Interviewer: The target is an archaeal DsrE family protein, with this sequence: MLMASRVLVIVATGDREKALAGLMYAKNASKYGWVEDVKLILFGPSERLAAEDEEVGGRVRELSHLHPYACKAVSDRYETSERLRELGVEVEYVGSIVSRFIKEGYTPLVW

The starting minibinder is: SLEDEKAEALGKAFDALTEQVDELYKVGEITEDQYDELLVLIAQALVQAIKYEIMFEEALANIVAENEISPDNLEQVIKDTDEYFSALKALQ

Predicted starting complex, target first:
């Protein structure tokens, strides 16, 4: 019997409002206990949004307690790694991190 | 286990595709807008592959069809990653 009790929120969109919606979901799902645990990954153009847009970055900082990750290959290309780390984001190649969360039973969602 | 091996393969495929898209952008084969778009599709394909328990390349093809993406951009990404996926299948 499988239910989504652990979720991995991947925010990848380049659309500012969609990125904010994904971060809001991660915040509320964790805060209100909708699921057992929430993990957060920033990927693609959402990494640039987090680094450059003050509202998106502020939302990410509020979620630093979820130990968010961002993809190093992408952040190196955008030159956003230092800024993301200042927001509390761990910058790593995320393939192995995704593999680990899947093996631990996290259901991925993407924005 | 087999489930663990599938998870590892998906993670490796995700990184491999990300690196291939980065190389295309780095050498000027795609624009920054195309780079951004392809990264979003990679993330969507990963989630679909896990949700429906299908191969990553099948999920990517579904996403491309749903989004009417330029065949030229996707064809180059697929061509560059075919060797990687072939190697993964050989391990199965």

Designer: Every structure and outcome here is computed rather than measured, so each statement about binding is a prediction from a modeled interface.

Interviewer: What does A7V+E19K+Y35R+V40A do to the binder?

Designer: It ranks worse, so we keep the starting sequence. In helix 2, Tyr35 lies against the target's Arg77 and Tyr78. Arg35 loses the Arg77 contact and brings positive charge near the target's Arg48, a plausible cost. Ala40 also gives up valine's packing on target Pro45. In helix 1, Val7 keeps alanine's contacts and Lys19 settles against target Tyr93.

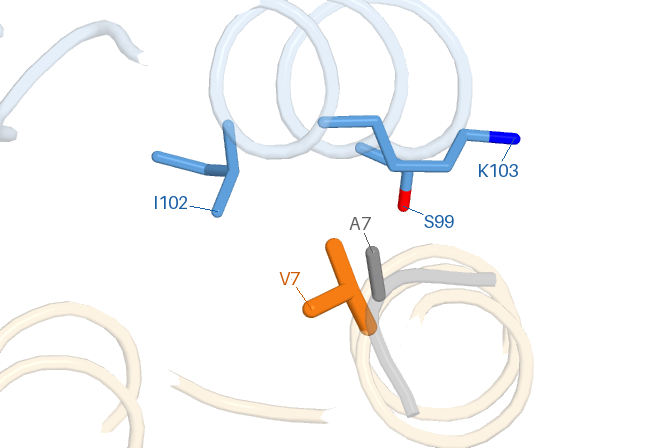
A7V beside target Ser99, Ile102 and Lys103, with the old side chain gray, the new one orange and target residues blue. Dashes in these pictures mark polar contacts in a single prediction; the description keeps to bonds found in a majority of the models.

Interviewer: How about E8Q+F14I+D15F+K26W, all in helix 1?

Designer: That is predicted to bind far worse. Neutral Gln8 cannot keep glutamate's salt bridge to the target's Lys103. Ile14 still meets target Phe43 but trades Val94 for Val98. Phe15 exchanges a hydrogen bond to the target's Gly95 backbone for packing on Tyr93, while Trp26 rests on target Arg77 as lysine does. I can't divide the loss among them.

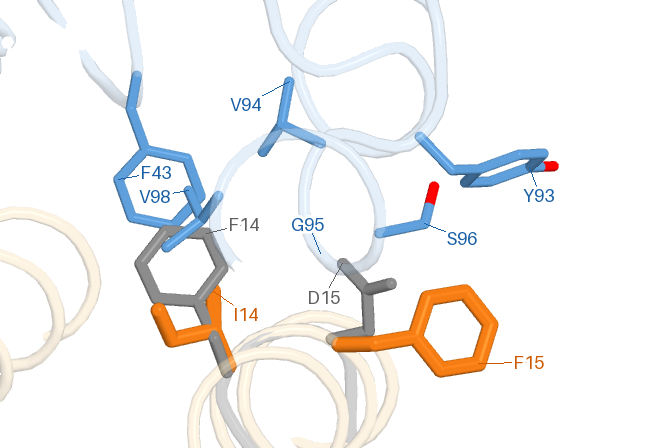
F14I and D15F with target Phe43, Tyr93, Val94, Gly95 and Val98.

Interviewer: And F14Y+D15L+E32Q+Y35M?

Designer: It ranks far worse, with no reliable placement on the target, so I can only describe what is at stake. Tyr14 adds a polar hydroxyl to a ring that sits against the target's nonpolar Phe43 and Val94. Gln32 removes the charge that pairs with target Arg48, Leu15 has no side-chain group for hydrogen bonding, and Met35 replaces an aromatic ring.

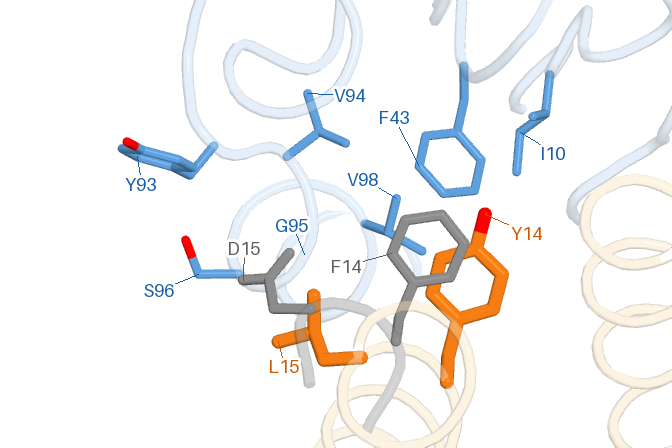
F14Y and D15L near target Phe43, Val94, Gly95 and Val98.

Interviewer: What happens with A43L alone?

Designer: The mutation is computed to be unfavorable. The binder's Ala43, in helix 2, sits against the target's Phe43. Leucine additionally reaches target Ile10, and helix 1 gains contacts with target Tyr93 and Gly95, but packing on target Ile102, Val94 and Val110 is lost elsewhere. I infer that the larger side chain shifts how both helices sit.

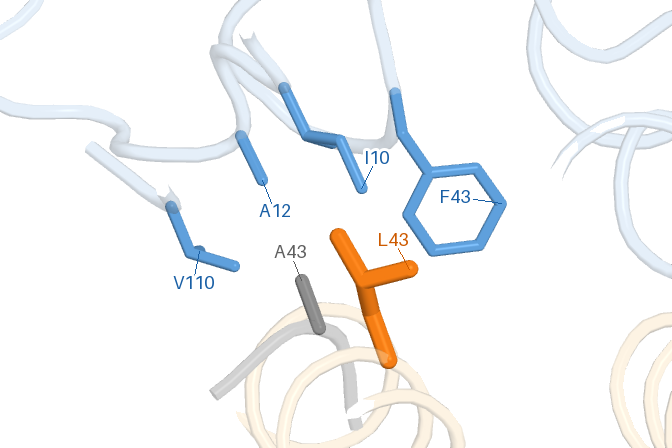
A43L among target Ile10, Ala12, Phe43 and Val110.

Interviewer: What about G11K+D36F+Q44W+L46S?

Designer: This is a much poorer predicted binder, and the model cannot settle on a complex. Asp36 normally packs on the target's Pro45, forms a salt bridge with Arg48 and hydrogen-bonds to Tyr78. Phenylalanine can supply neither polar interaction. Lys11 adds bulk near target Gly95 and Ser99, Trp44 adds it at Val110, and Ser46 removes a hydrophobic partner for Val98.

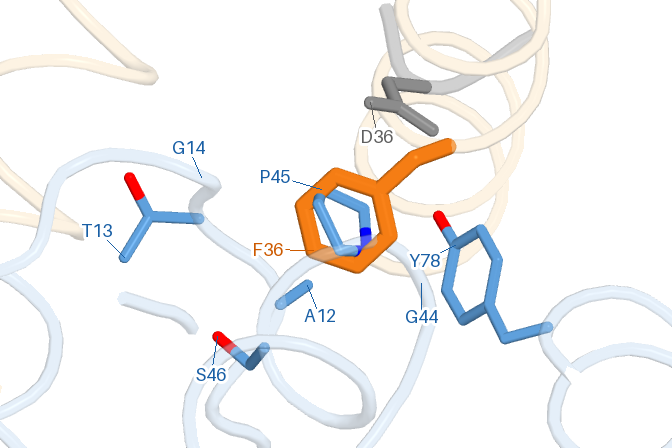
D36F, overlaid on the earlier design's pose, near target Gly44, Pro45 and Tyr78.

Interviewer: Does E66Q change anything?

Designer: It ranks about the same and is not adopted. Neither glutamate nor glutamine at this helix 3 position makes a lasting contact with the target, which fits the charge mattering little here.

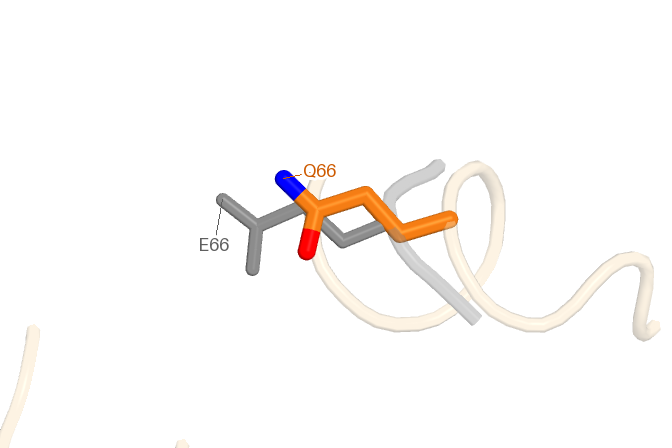
E66Q, with no target residue close enough to draw.

Interviewer: How does D15A+D22S+I50E+E68G fare?

Designer: It is predicted to bind better and becomes the working design. Ala15 gives up the hydrogen bond to target Gly95. Ser22 replaces a salt bridge to target Arg77 with a hydrogen bond involving the backbone, while the neighboring binder residue Glu23 takes up a salt bridge to that arginine. The binder's Lys26 now lies near that like charge too.

Glu50, in helix 3, packs on target Ile102 and Pro108 as isoleucine does, presumably through its nonpolar stem. Gly68 is in a loop without steady target contact. Elsewhere, Leu39 gains target Pro45 and Gln44 loses target Val110. The reorganization around Arg77 may help, but the gain belongs to the four mutations together.

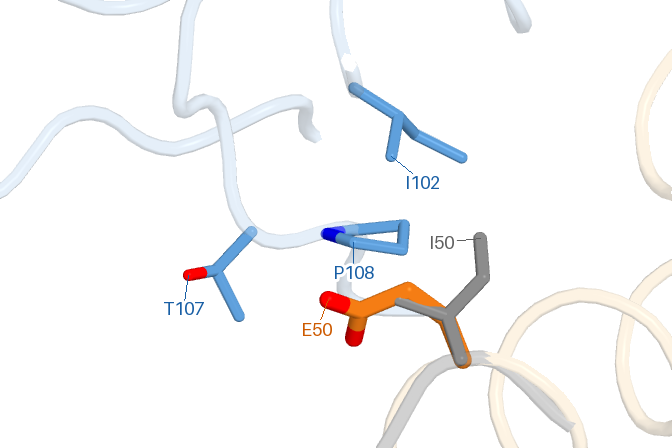
I50E beside target Ile102, Thr107 and Pro108.

Interviewer: From there, what does G11M+F14V+E19L+L46G do?

Designer: It ranks far below the working design and has no dependable docked arrangement. Gly11 makes a backbone hydrogen bond with target Ser99, a close approach that methionine might obstruct. Val14 and Gly46 shrink the hydrophobic side chains facing target Phe43 and Val98, respectively. Leu19 removes a charge that only grazes the target.

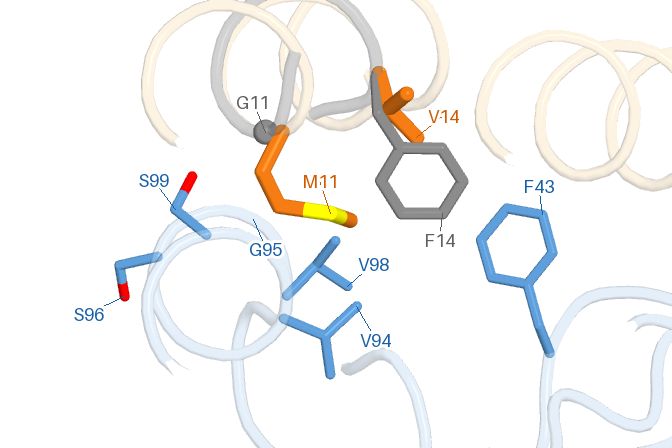
G11M and F14V, overlaid on the earlier design's pose, near target Phe43, Gly95, Val98 and Ser99.

Interviewer: And A15M+S22K+Y35L+D36E?

Designer: The set is computed to be very unfavorable, and its position on the target is unresolved. Lys22 would put positive charge beside the target's Arg77, and Leu35 removes the ring lying against Arg77 and Tyr78. Glu36 keeps the charge, but its extra length may not suit both target Arg48 and Tyr78. Met15 adds bulk near target Gly95.

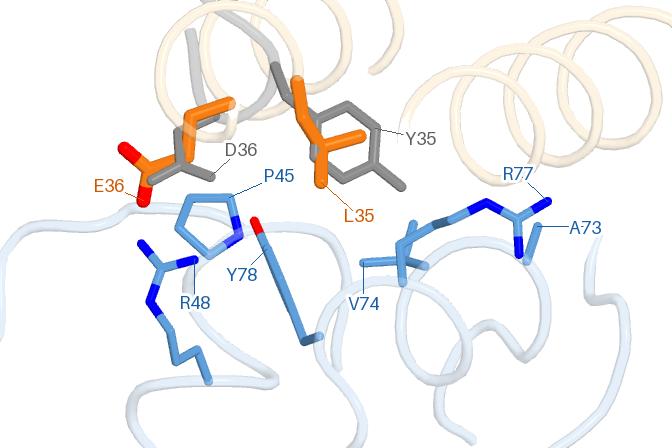
D36E and Y35L, overlaid on the earlier design's pose, with target Pro45, Arg48, Arg77 and Tyr78.

Interviewer: What about Y35F by itself?

Designer: It ranks better, so Phe35 joins the working design. Phenylalanine packs on the target's Arg77 and Tyr78 just as tyrosine does. A flat ring suits both an arginine and another aromatic, and dropping the hydroxyl may spare the cost of shielding a polar group from water. That is an inference, since the contacts don't explain the gain: some packing on target Pro45, Val98 and Leu109 actually disappears elsewhere.

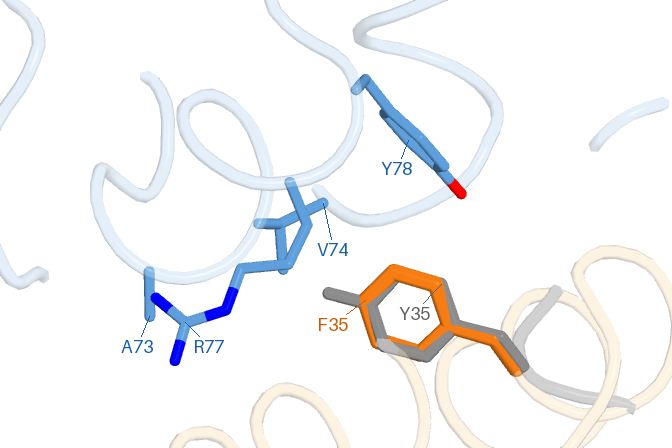
Y35F with target Ala73, Val74, Arg77 and Tyr78.

Interviewer: How does F14L+S22V+F35L+Q44I compare?

Designer: It is predicted to bind much worse. Leu35 only brushes the target's Arg77 and loses Tyr78, suggesting that hydrophobicity alone doesn't replace the ring. Val22 touches Arg77 without the hydrogen bond, and the binder's Lys26 loses contact with it. Leu14 keeps target Phe43 but swaps Val94 for Val98, while Ile44 lies on target Val110 as glutamine does.

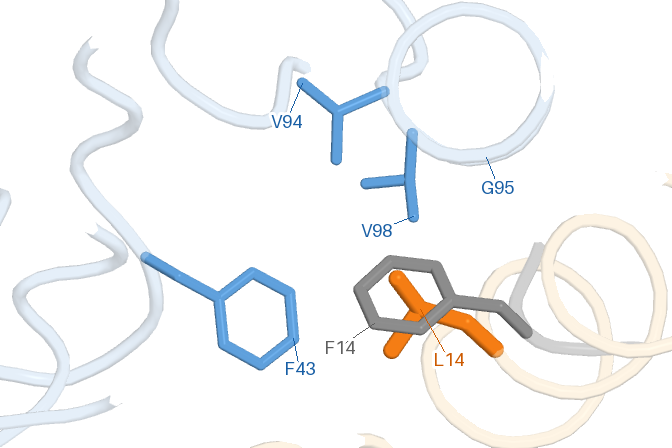
F14L with target Phe43, Val94, Gly95 and Val98.

Interviewer: What is the effect of V47T?

Designer: The ranking is essentially unchanged, and valine stays. Both side chains, at the end of helix 2, pack on the target's Val110. Threonine has nearly the same branched shape, so this spot seems to tolerate a hydroxyl in place of a methyl.

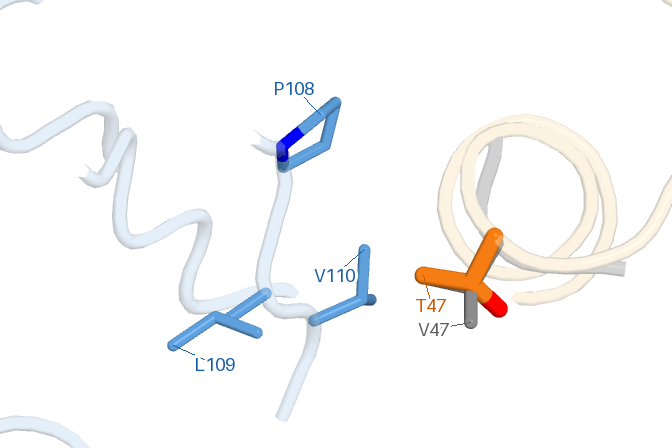
V47T beside target Pro108, Leu109 and Val110.

Interviewer: And F14K+E19K+S22D+E32L?

Designer: It is a far poorer predicted binder, with no convincing complex. Lys14 would bring a charge to the target's hydrophobic Phe43 and Val94. In the working design, Glu19 pairs with target Arg77 and Glu32 with target Arg48, and neither lysine nor leucine can keep such a salt bridge. Asp22 restores the starting residue, but its effect can't be separated.

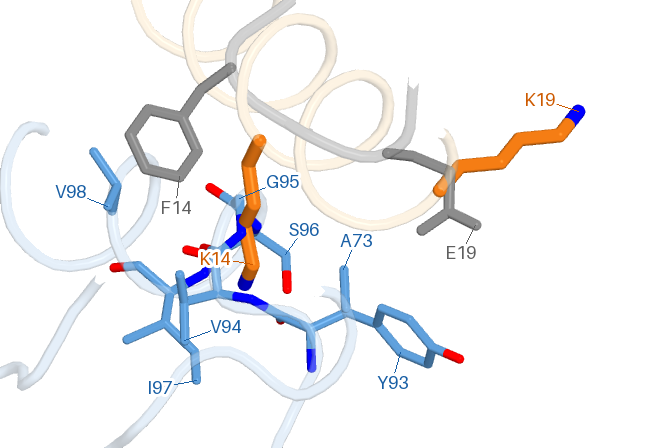
F14K and E19K, overlaid on the earlier design's pose, near target Ala73, Tyr93, Val94 and Val98.

Interviewer: What comes of E8T+D36M+L39W+L46M?

Designer: That ranks far worse, and the docking is too uncertain to read new contacts. Thr8 and Met36 remove the acids paired with the target's Lys103 and Arg48. Leu39 fits against target Phe43, Gly44 and Val74, where tryptophan may be too large. Met46 changes a residue that now makes only glancing contact.

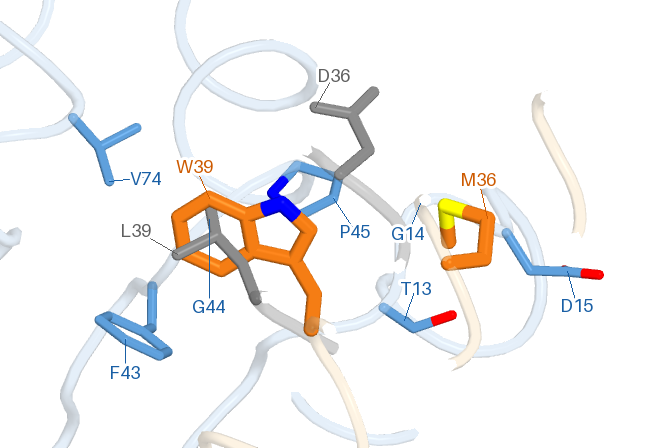
L39W and D36M near target Thr13, Phe43, Gly44, Pro45 and Val74.

Interviewer: What about I78K?

Designer: It is computed to be strongly unfavorable. This binder position, in helix 4, has no steady target contact with either residue, and the small shifts around target Val98 and Lys103 don't explain the drop. Replacing a hydrophobic side chain with a charged one might disturb the binder's own fold.

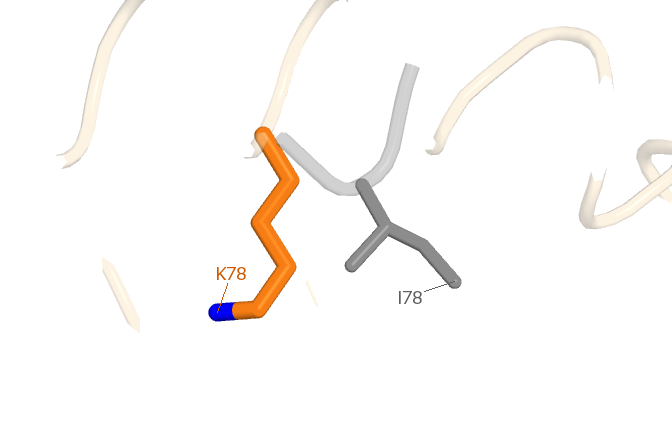
I78K, with no target residue within drawing range.

Interviewer: And A7L?

Designer: Predicted binding is far worse. Leu7 keeps alanine's backbone hydrogen bond to the target's Ser99 and its packing on Ile102 and Lys103. However, the binder's neighboring Glu8 loses its salt bridge to Lys103. The extra bulk may disturb that pairing while gaining no new partner.

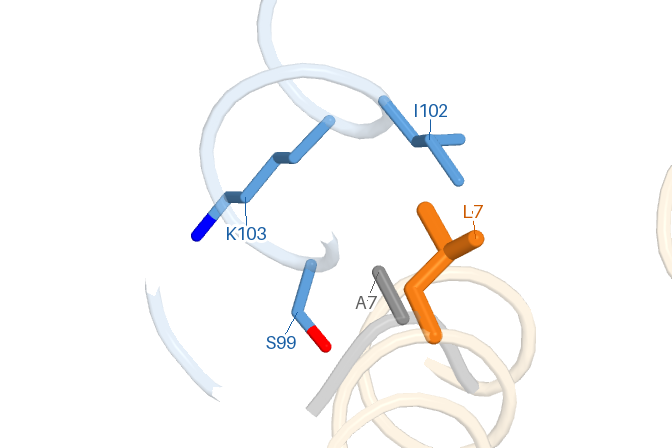
A7L against target Ser99, Ile102 and Lys103.

Interviewer: How does D4G+S22E+D36I+V40I do?

Designer: It ranks much worse and yields no trustworthy binding arrangement. Ile36 cannot make aspartate's polar links to the target's Arg48 and Tyr78. Gly4 removes a side chain resting on target Lys103 and could loosen helix 1. Glu22 and Ile40 add bulk beside target Arg77 and Pro45, respectively. Any of these could contribute.

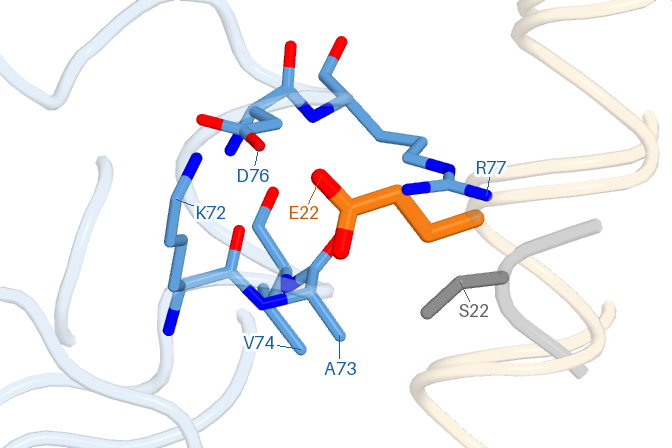
S22E, overlaid on the earlier design's pose, near target Ala73, Val74, Asp76 and Arg77.

Interviewer: What does Q48N do?

Designer: It is predicted to bind far worse. The binder's residue 48 is in a loop and makes no steady target contact in either form. Elsewhere, Phe14 trades target Val94 for Val98, Glu32 loses packing on target Arg48, and Ser22 gains a hydrogen bond to the target's Ala73 backbone. An altered loop might reposition the helices, but these shifts don't clearly account for so large a loss.

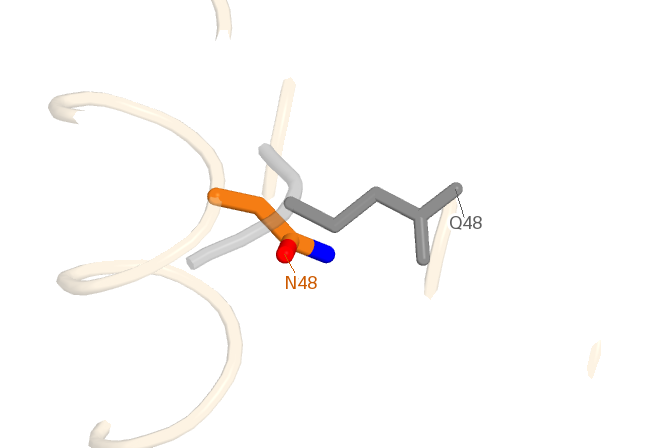
Q48N, with no target residue near enough to show.

Interviewer: Which design comes out best overall?

Designer: The one carrying D15A+D22S+Y35F+I50E+E68G. It ranks far better than the start and has a confidently predicted interface.

Its sequence is: SLEDEKAEALGKAFAALTEQVSELYKVGEITEDQFDELLVLIAQALVQAEKYEIMFEEALANIVAENGISPDNLEQVIKDTDEYFSALKALQ

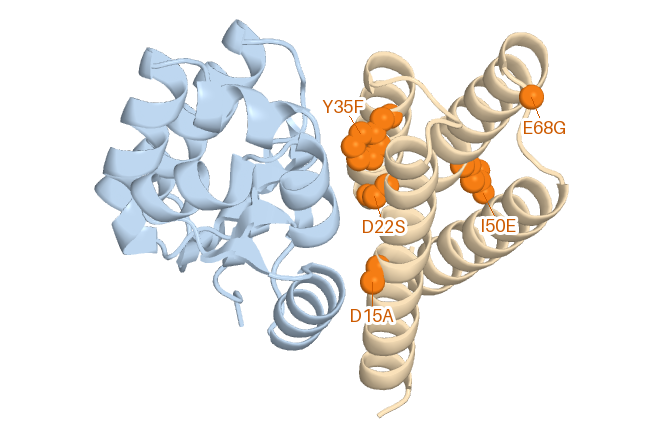
The whole final complex, with the target pale blue, the binder pale orange and side chains that differ from the start as orange spheres.

Interviewer: So what does this target want from a binder?

Designer: The predictions favor a hydrophobic center with acids around it. The binder's Phe14, Thr18, Leu39, Ile42 and Ala43 gather on the target's Phe43. Position 35 does best with an aromatic ring against target Arg77 and Tyr78, and phenylalanine outranks tyrosine. Around the edge, Glu8 pairs with target Lys103, Glu19 and Glu23 with Arg77, and Glu32 and Asp36 with Arg48. Every round replacing Phe14 or Asp36 ranks far worse, though always with other mutations present.

They also favor small residues where the helices lie close to the target: alanine beats leucine at both 7 and 43, and Gly11 and Ser22 make close hydrogen bonds. Position 47 accepts valine or threonine against target Val110. On this evidence, avoid extra bulk at the tight spots, added positive charge near the target's arginines, and loss of the aromatic rings. Keep the binder's Gln48 and Ile78 as well, since a residue can matter greatly to predicted binding without steadily touching the target.